The target was the UPF0246 protein LAR_0480 from Limosilactobacillus reuteri subsp. reuteri.

Target sequence: MKIIISPARTMQVDTDSLLYKDLPEFLQQTKDILGWMRSLSYDELHKVWGNCSSRLAMKNYQWLQQMDLQRKLTPAIIAFTGLQYQYMAPSVFSEDGLKYVQDNLRILSGFYGILRPFDGIIPYRLGMGDMAPVNGYKNLYDFWGEQLYHELYKNNDLVISLASVEYEKAITPYLQTQDRFIKCIFGEEINGKIKQKATLAKMARGNMVRYLAENQIQTIEGVKQFNIGGYRFREDLSTDEKLVFELVK

Starting minibinder sequence: MRRFPILEEILTGPEGEALRREIIRRYQDIMRRGPTAESIDRLRAFLKRNLTEDKYKDAMEEHFDE

The two are predicted to dock like this:
């Protein structure tokens, strides 16, 4: 069973708390993206980054010039510091929990493709959905093509998705009839429908990863037992391809 | 306790410090009561009303959206 999650926009360097084990699988593709990003002006990069704040744009522009893909590497699972990763709290995992996530968790990235939790990475700013026509491709989805799908399904695993649509779109166009891909939805029931709020979903996804790791979950039935943060599984709103968790008020 | 180093950087002086303390107080109250879509939306509306566009983008990306 594989679990996929989104990366985060905020990141840190931490070479001391946990040691990385490997370089990323798609490091050559990352080098190609980096070379392309370095060919852009500040104004072009600011647009690629969705016109983020001037402080963030300048910080990331300067960082882009200094980046070294081989130095000061941080394990991916602790390099990302966004809300999902705060709720996951990987720094307090048991040794069994760390082994579980290394075996079962995959982090999608517009820059790295697919990361294992203990792949050594550096901070970067590039979302999968950013307008980045790398080396004549239409966008990052076109650049990555089928590569991420083939890596994820190389052993015909069941995939549980805790990723956002932005990242799922790198996989879902290539799914075959025999593939098992199950999305988890976390939300509030409003007028008979589950409405997902991004901030709350990130908290729930982080809690879900921690729950799965702490309990060594290997089955869909184990996933359905998740109830951290006031959620309950809604079988009546779920399908074979979608597990719905309702936030109970 | 969660820290907000970017708010400290972008909200300076007596007025900036007062606003930073109010933002933190509101966030802590939301977390204590259990966050909901409504309470998170109210915090975002408060930030949008009281910060410049650039500072709002910073606060949201660094602390409240990611």
């Amino acid at each position: 069973m594989k679990i996929i999650i989104s990366p985060a926009r905020t990141m840190q360097v931490d070479t001391d708390s946990l040691l990385y084990k490997d370089l990323p699988e798609f490091l050559q593709q990352t080098k190609d993206i980096l070379g392309w990003m370095r060919s852009l002006s500040y104004d072009e990069l600011h647009k690629v980054w969705g016109n983020c704040s001037s402080r963030l744009a300048m910080k990331n522009y300067q960082w882009l010039q200094q980046m070294d893909l081989q130095r000061k590497l941080t394990p991916a699972i602790i390099a990302f510091t966004g809300l999902q990763y705060q709720y996951m709290a990987p720094s307090v995992f048991s040794e069994d929990g760390l082994k579980y996530v290394q075996d079962n968790l995959r982090i999608l990235s517009g820059f790295y493709g697919i990361l294992r939790p203990f792949d050594g990475i550096i901070p970067y700013r590039l979302g999968m959905g950013d307008m980045a026509p790398v080396n004549g491709y239409k966008n990052l989805y076109d650049f990555w093509g089928e590569q991420l799908y083939h890596e994820l399904y190389k052993n015909n695993d069941l995939v549980i998705s805790l990723a956002s649509v932005e990242y799922e779109k790198a996989i879902t166009p290539y799914l075959q009839t025999q593939d098992r891909f199950i999305k988890c939805i976390f939300g509030e029931e409003i007028n008979g429908k589950i409405k997902q709020k991004a901030t709350l979903a990130k908290m729930a996804r982080g809690n879900m990863v921690r729950y799965l790791a702490e309990n060594q979950i290997q089955t869909i039935e184990g996933v359905k037992q998740f109830n951290i943060g006031g959620y309950r599984f809604r079988e009546d709103l779920s399908t074979d391809e979608k597990l719905v968790f309702e936030l109970v008020k | 306790m969660r820290r907000f180093p970017i708010l400290e950087e972008i909200l300076t002086g007596p007025e900036g410090e007062a606003l930073r303390r109010e933002i933190i107080r509101r966030y802590q109250d939301i977390m204590r009561r259990g966050p909901t879509a409504e309470s998170i939306d109210r915090l975002r509306a408060f930030l949008k009303r009281n910060l410049t566009e650039d500072k709002y983008k910073d606060a949201m990306e660094e602390h409240f959206d990611e």

All structures and binding effects described here were computed, and would need confirming by experiment.

In trial 1, I6H with D58E seemed to hurt predicted binding. The binder's Ile6 had packed against target Arg55, which His6 only grazed. Binder Glu58 kept the aspartate's hydrogen bond to target Ser53 and salt bridge to Arg55, but binder Asp54 lost its hydrogen bond to the backbone of target Ser54. Neither mutation could be blamed alone, and the starting design remained the incumbent.

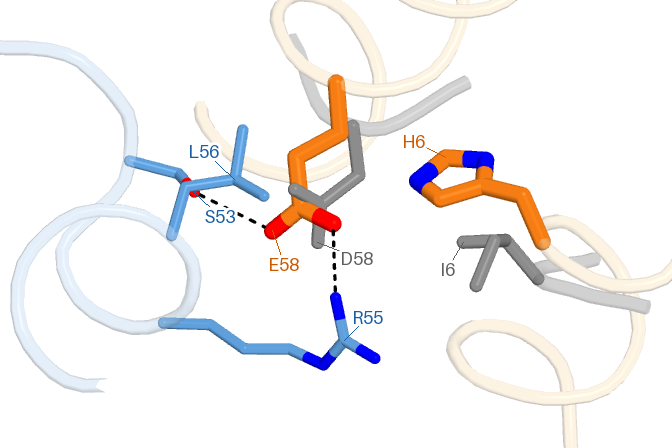
D58E and I6H are shown with target Ser53, Arg55 and Leu56, with old side chains gray, new ones orange and target residues blue. Dashes in these pictures mark polar contacts in a single prediction; some don't hold up in repeat predictions, and the text doesn't count them.

Trial 2 combined T36F, D58L, E61D and E62D, and the predicted verdict was a severely impaired binder. No reliable bound structure emerged. In the incumbent, binder Asp58 and Glu62 formed salt bridges with target Arg55, and binder Glu61 with target Arg125. Removing one acid and shortening the others plausibly broke this charge pairing, although the bulky Phe36 in a binder loop may have contributed.

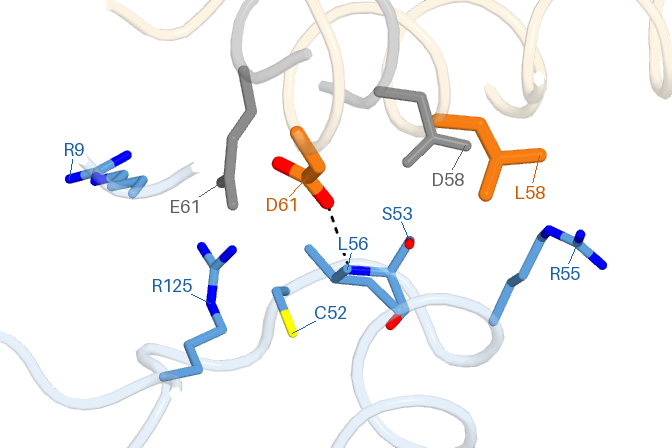
E61D and D58L are shown with target Arg9, Ser53, Arg55, Leu56 and Arg125.

The I6R, A37R, D54E and D58E variant of trial 3, set against the incumbent, was predicted to be a far weaker binder. It could not be placed on the target with confidence. Binder Ile6 had rested against target Arg55, and binder Ala37 against target Lys197, so the new arginines may have met charge repulsion.

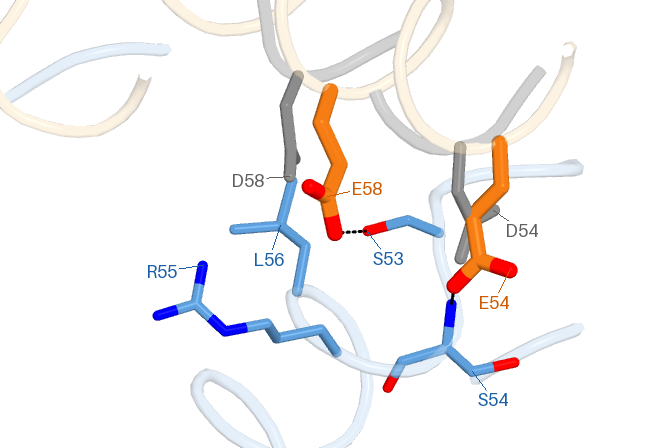
D58E and D54E are shown with target Ser53, Ser54, Arg55 and Leu56.

In trial 4, D54E with H63L seemed to help predicted binding greatly. Both lay in the binder's fourth helix, where Glu54 preserved the hydrogen bonds to the side chain and backbone of target Ser54. Binder Leu63 brushed target Leu83, whereas the histidine had made no lasting contact. Elsewhere, binder Glu9 and Ile10 settled against target Arg55. The longer acid or the hydrophobic leucine may have seated the binder better, but these modest changes did not explain so large a gain. This variant became the incumbent.

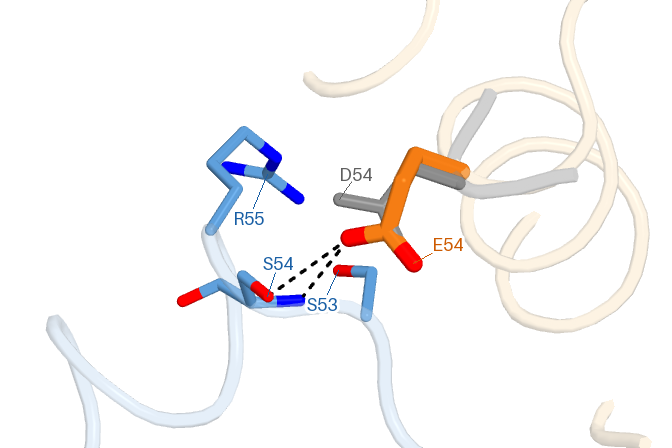
D54E is shown with target Ser53, Ser54 and Arg55.

Trial 5 introduced P5E and I10M into the first helix, and the computed verdict was an impaired binder. Binder position 5 stayed clear of the target, while Met10 gave up the packing of Ile10 against target Arg55. Salt bridges from binder Glu9 to target Lys59 and from binder Asp41 to target Lys197 also disappeared. The branched isoleucine may have steadied this helix better than flexible methionine.

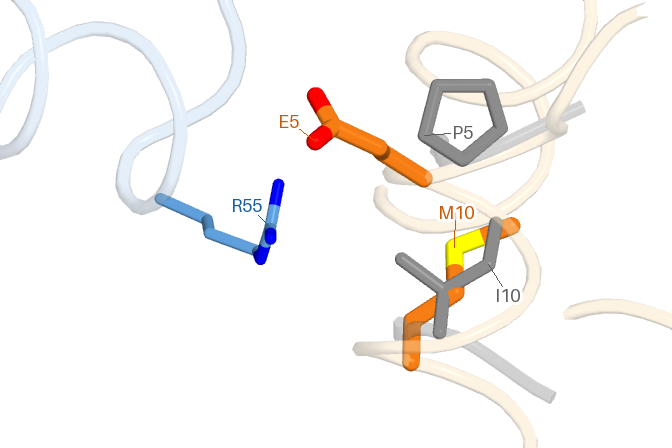
I10M and P5E are shown with target Arg55.

Compared with the incumbent, the I6F, I10E, A45D and E66L variant of trial 6 was modelled as a roughly equivalent binder. Binder Phe6 and Glu10 both lay against target Arg55, but binder Glu9 lost its salt bridges to target Arg55 and Lys59. At the binder's C-terminus, Leu66 exchanged a hydrogen bond to target Thr199 for glancing contacts. Gains and losses may have cancelled, and the mutations were not kept.

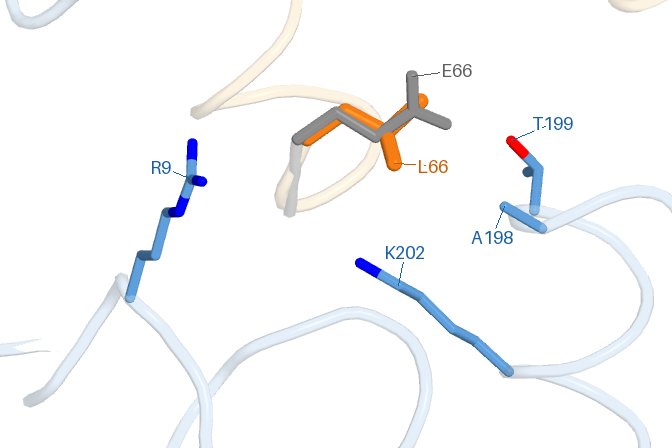
E66L is shown with target Arg9, Ala198, Thr199 and Lys202.

In trial 7, K57N with D58H appeared to hurt predicted binding badly. Binder Lys57 had stretched along target Asn51 and Ser53, whereas the shorter asparagine scarcely reached Asn51. Binder His58 still hydrogen-bonded to target Ser53 but lacked the salt bridge to Arg55, which also lost its pairing with binder Glu9. This suggested that hydrogen bonding could not replace the charge, although the lost lysine packing may also have mattered.

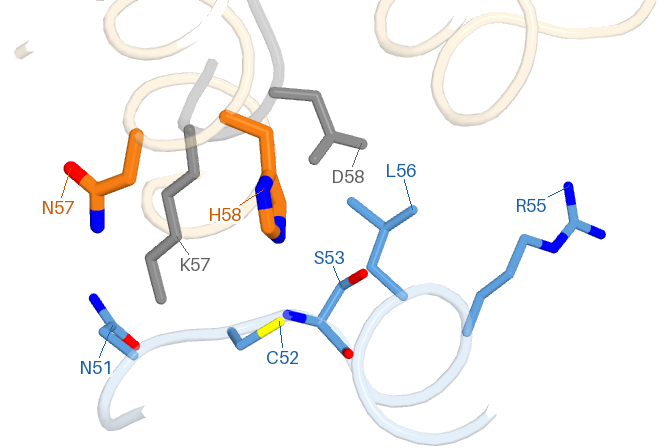
D58H and K57N are shown with target Asn51, Cys52, Ser53, Arg55 and Leu56.

Trial 8 paired D58E with L63Y, and the predicted verdict was an impaired binder. Binder Tyr63, like the leucine, only skimmed target Leu83. Binder Glu58 retained its polar contacts and added packing against target Ser53 and Arg55, while binder Lys57 and Glu9, respectively, lost theirs with those residues. The longer acid may thus have gained contact at the expense of other side chains.

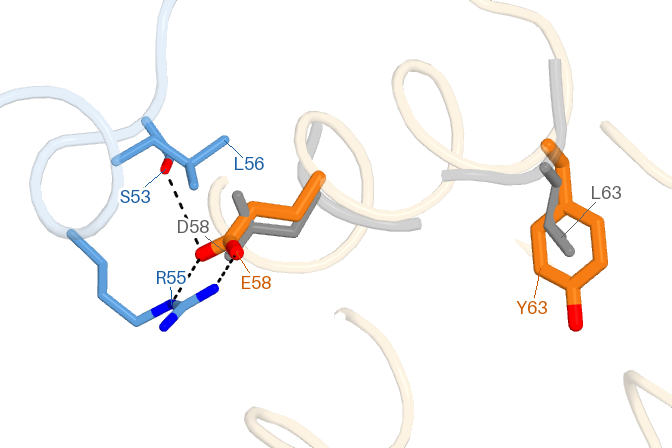
D58E and L63Y are shown with target Ser53, Arg55 and Leu56.

The I6H, I24E, A37S and E66L variant of trial 9, set against the incumbent, was predicted to be a stronger binder. In the binder's third helix, Ser37 kept the alanine's packing against target Lys197 and added a hydrogen bond to Glu188, a natural partner for a hydroxyl. Binder His6 rested on target Leu56, while binder Glu24 stayed off the interface. Binder Leu66 again made only light contacts, but its neighbour Asp65 gained a salt bridge to target Lys202. All four mutations were carried forward, with their separate contributions unresolved.

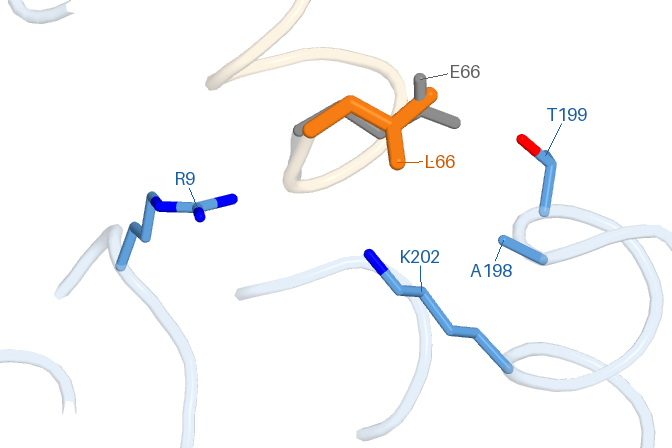
E66L is shown beside target Arg9, Ala198, Thr199 and Lys202.

In trial 10, H6I, S37A, L43F and D58E together seemed not to matter for predicted binding. The two reversions loosened the contact with target Leu56 and removed the hydrogen bond to Glu188. Binder Phe43 did not engage the target, and binder Glu58 kept the salt bridge to target Arg55. Unless the other changes compensated, binder His6 and Ser37 were dispensable. The incumbent was retained.

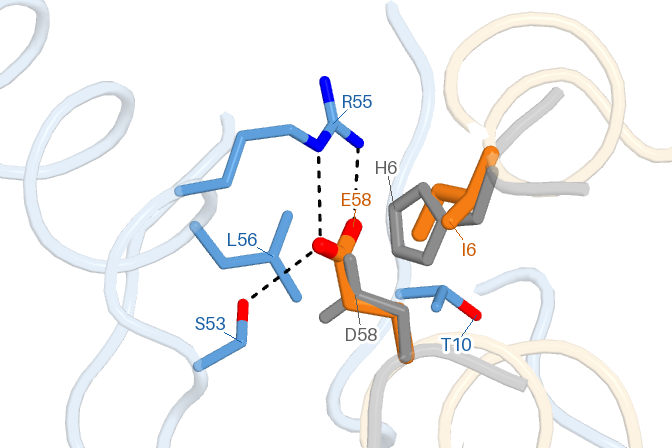
D58E and H6I are shown with target Thr10, Ser53, Arg55 and Leu56.

Trial 11 introduced R44M and N50H into the third helix, and the computed verdict was a slightly improved binder. Binder Arg44 had held a positive charge near target Lys197, whereas neutral Met44 lightly touched target Thr199. Binder Leu66 also packed against that threonine, and binder His50 made no persistent contact. Relief of repulsion was a plausible explanation, and both mutations were kept.

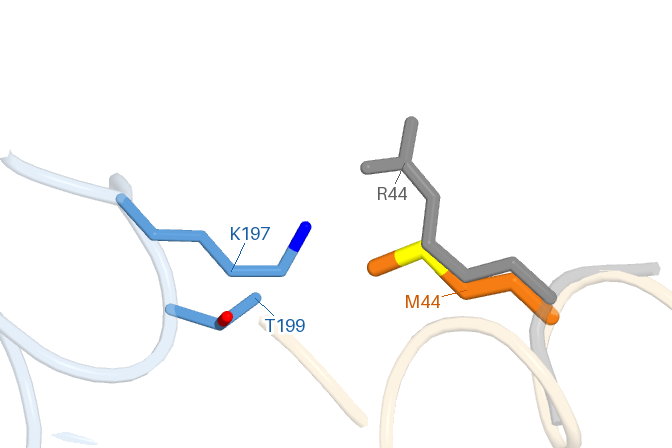
R44M is shown with target Lys197 and Thr199.

Relative to the incumbent, the M44R and K55Q variant of trial 12 was expected to bind about equally well. Binder Arg44 again approached target Lys197, and binder Leu66 lost its packing against target Thr199. Binder position 55 remained off the interface. Any repulsion was therefore probably small, or offset by removing the lysine, and the incumbent stood.

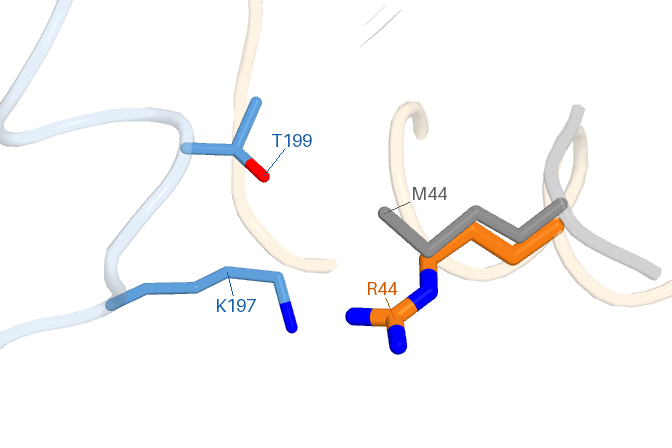
M44R is shown with target Lys197 and Thr199.

In trial 13, R33N, S37A, E54D and D58E seemed to make little difference to predicted binding and were not adopted. Binder Ala37 lost the hydrogen bond to target Glu188, and binder Asn33 made no steady contact. Binder Asp54 still bonded to the backbone of target Ser54, though not its side chain, and binder Glu58 held on to target Ser53 and Arg55. The acids could apparently trade lengths here, which cautioned against crediting trial 4 to D54E alone.

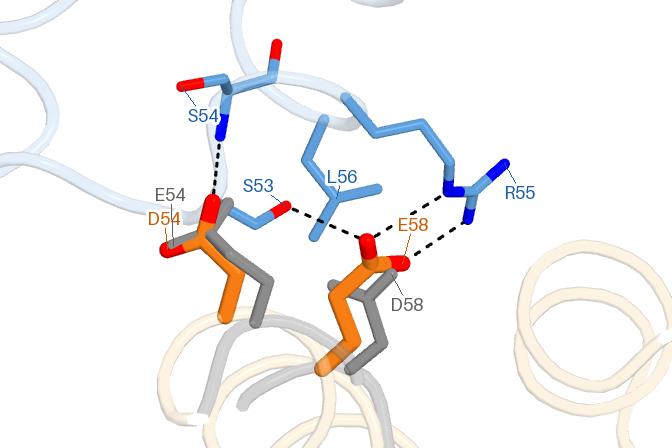
D58E and E54D are shown with target Ser53, Ser54, Arg55 and Leu56.

Trial 14 combined I40L and D58Y, and the predicted verdict was a greatly impaired binder. Binder Tyr58 packed against the target and hydrogen-bonded to its Lys59, but forfeited the hydrogen bond to Ser53 and the salt bridge to Arg55. Binder Leu40 exchanged contact with target Thr199 for Met203. Loss of the acid was the likelier cause, consistent with trials 2 and 7, although it was never tested alone.

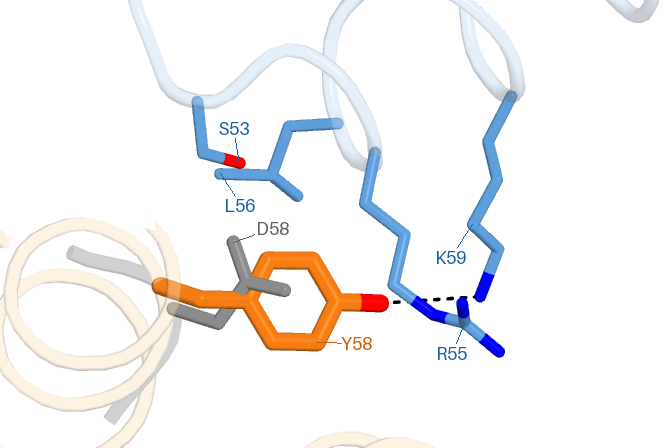
D58Y is shown with target Ser53, Arg55, Leu56 and Lys59.

The R2L, M31H, K57H and L63K variant of trial 15, set against the incumbent, was modelled as a far weaker binder. Binder His57 lost the lysine's packing against target Asn51 and Ser53, and nearby binder Glu54 lost its hydrogen bonds to target Ser54. Binder His31 hydrogen-bonded to target Tyr87 but gave up the hydrophobic contact with Met203. New contacts from binder Leu2 to target Tyr87 and from binder Lys63 to target Gln86 apparently did not compensate.

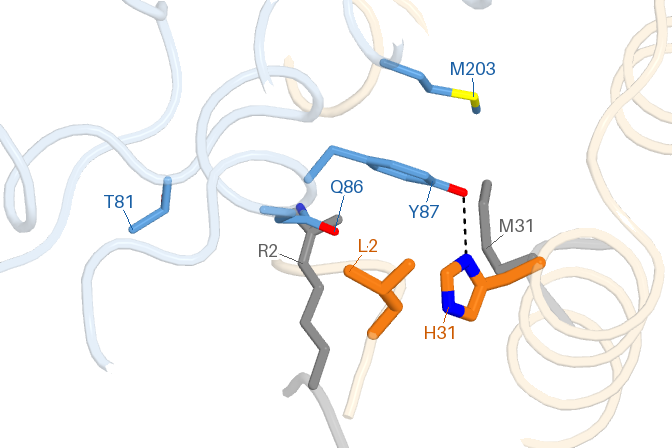
M31H and R2L are shown with target Thr81, Gln86, Tyr87 and Met203.

The best design was that of trial 11, carrying I6H, I24E, A37S, R44M, N50H, D54E, H63L and E66L. Its interface was modelled with confidence, and it was predicted to bind far better than the starting design.

Final sequence: MRRFPHLEEILTGPEGEALRREIERRYQDIMRRGPTSESIDRLMAFLKRHLTEEKYKDAMEELFDL

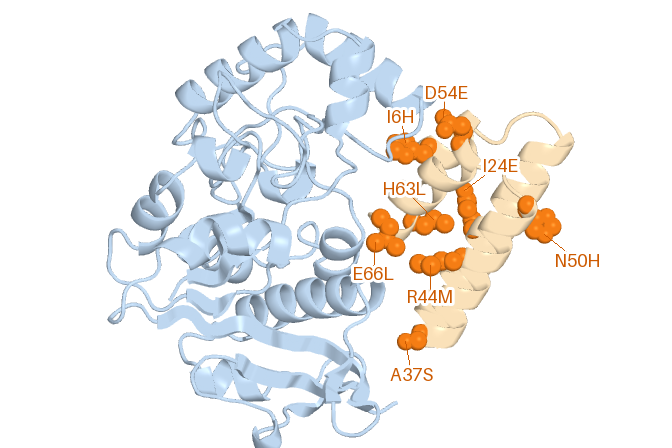
The final complex is shown with the target pale blue, the binder pale orange and side chains that differ from the start as orange spheres.

Overall, the predictions favored a binder that met this target's basic residues with acids. The clearest case was binder position 58, facing target Ser53 and Arg55: aspartate was retained, glutamate was sometimes tolerated, and every variant with leucine, histidine or tyrosine fared far worse. Either acid at binder position 54 could hydrogen-bond to target Ser54. In the final model, binder Glu9 paired with target Arg55 and Lys59, while binder Asp41, Glu61 and Asp65 paired with target Lys197, Arg125 and Lys202, respectively.

Around these charges, the favored designs kept binder Ile10 against target Arg55, the long binder Lys57 along target Asn51 and Ser53, and binder Leu63 near target Leu83. The binder's nonpolar Met31, Pro35 and Ile40 covered the patch around target Leu200 and Met203. A small residue suited binder position 37, and a neutral one at 44 offered at most a slight advantage. Because mutations always came in groups, single-position preferences remained inferences. Within that limit, the predictions argued against removing the acid at binder position 58, replacing binder Lys57, or adding arginines opposite target Arg55 and Lys197.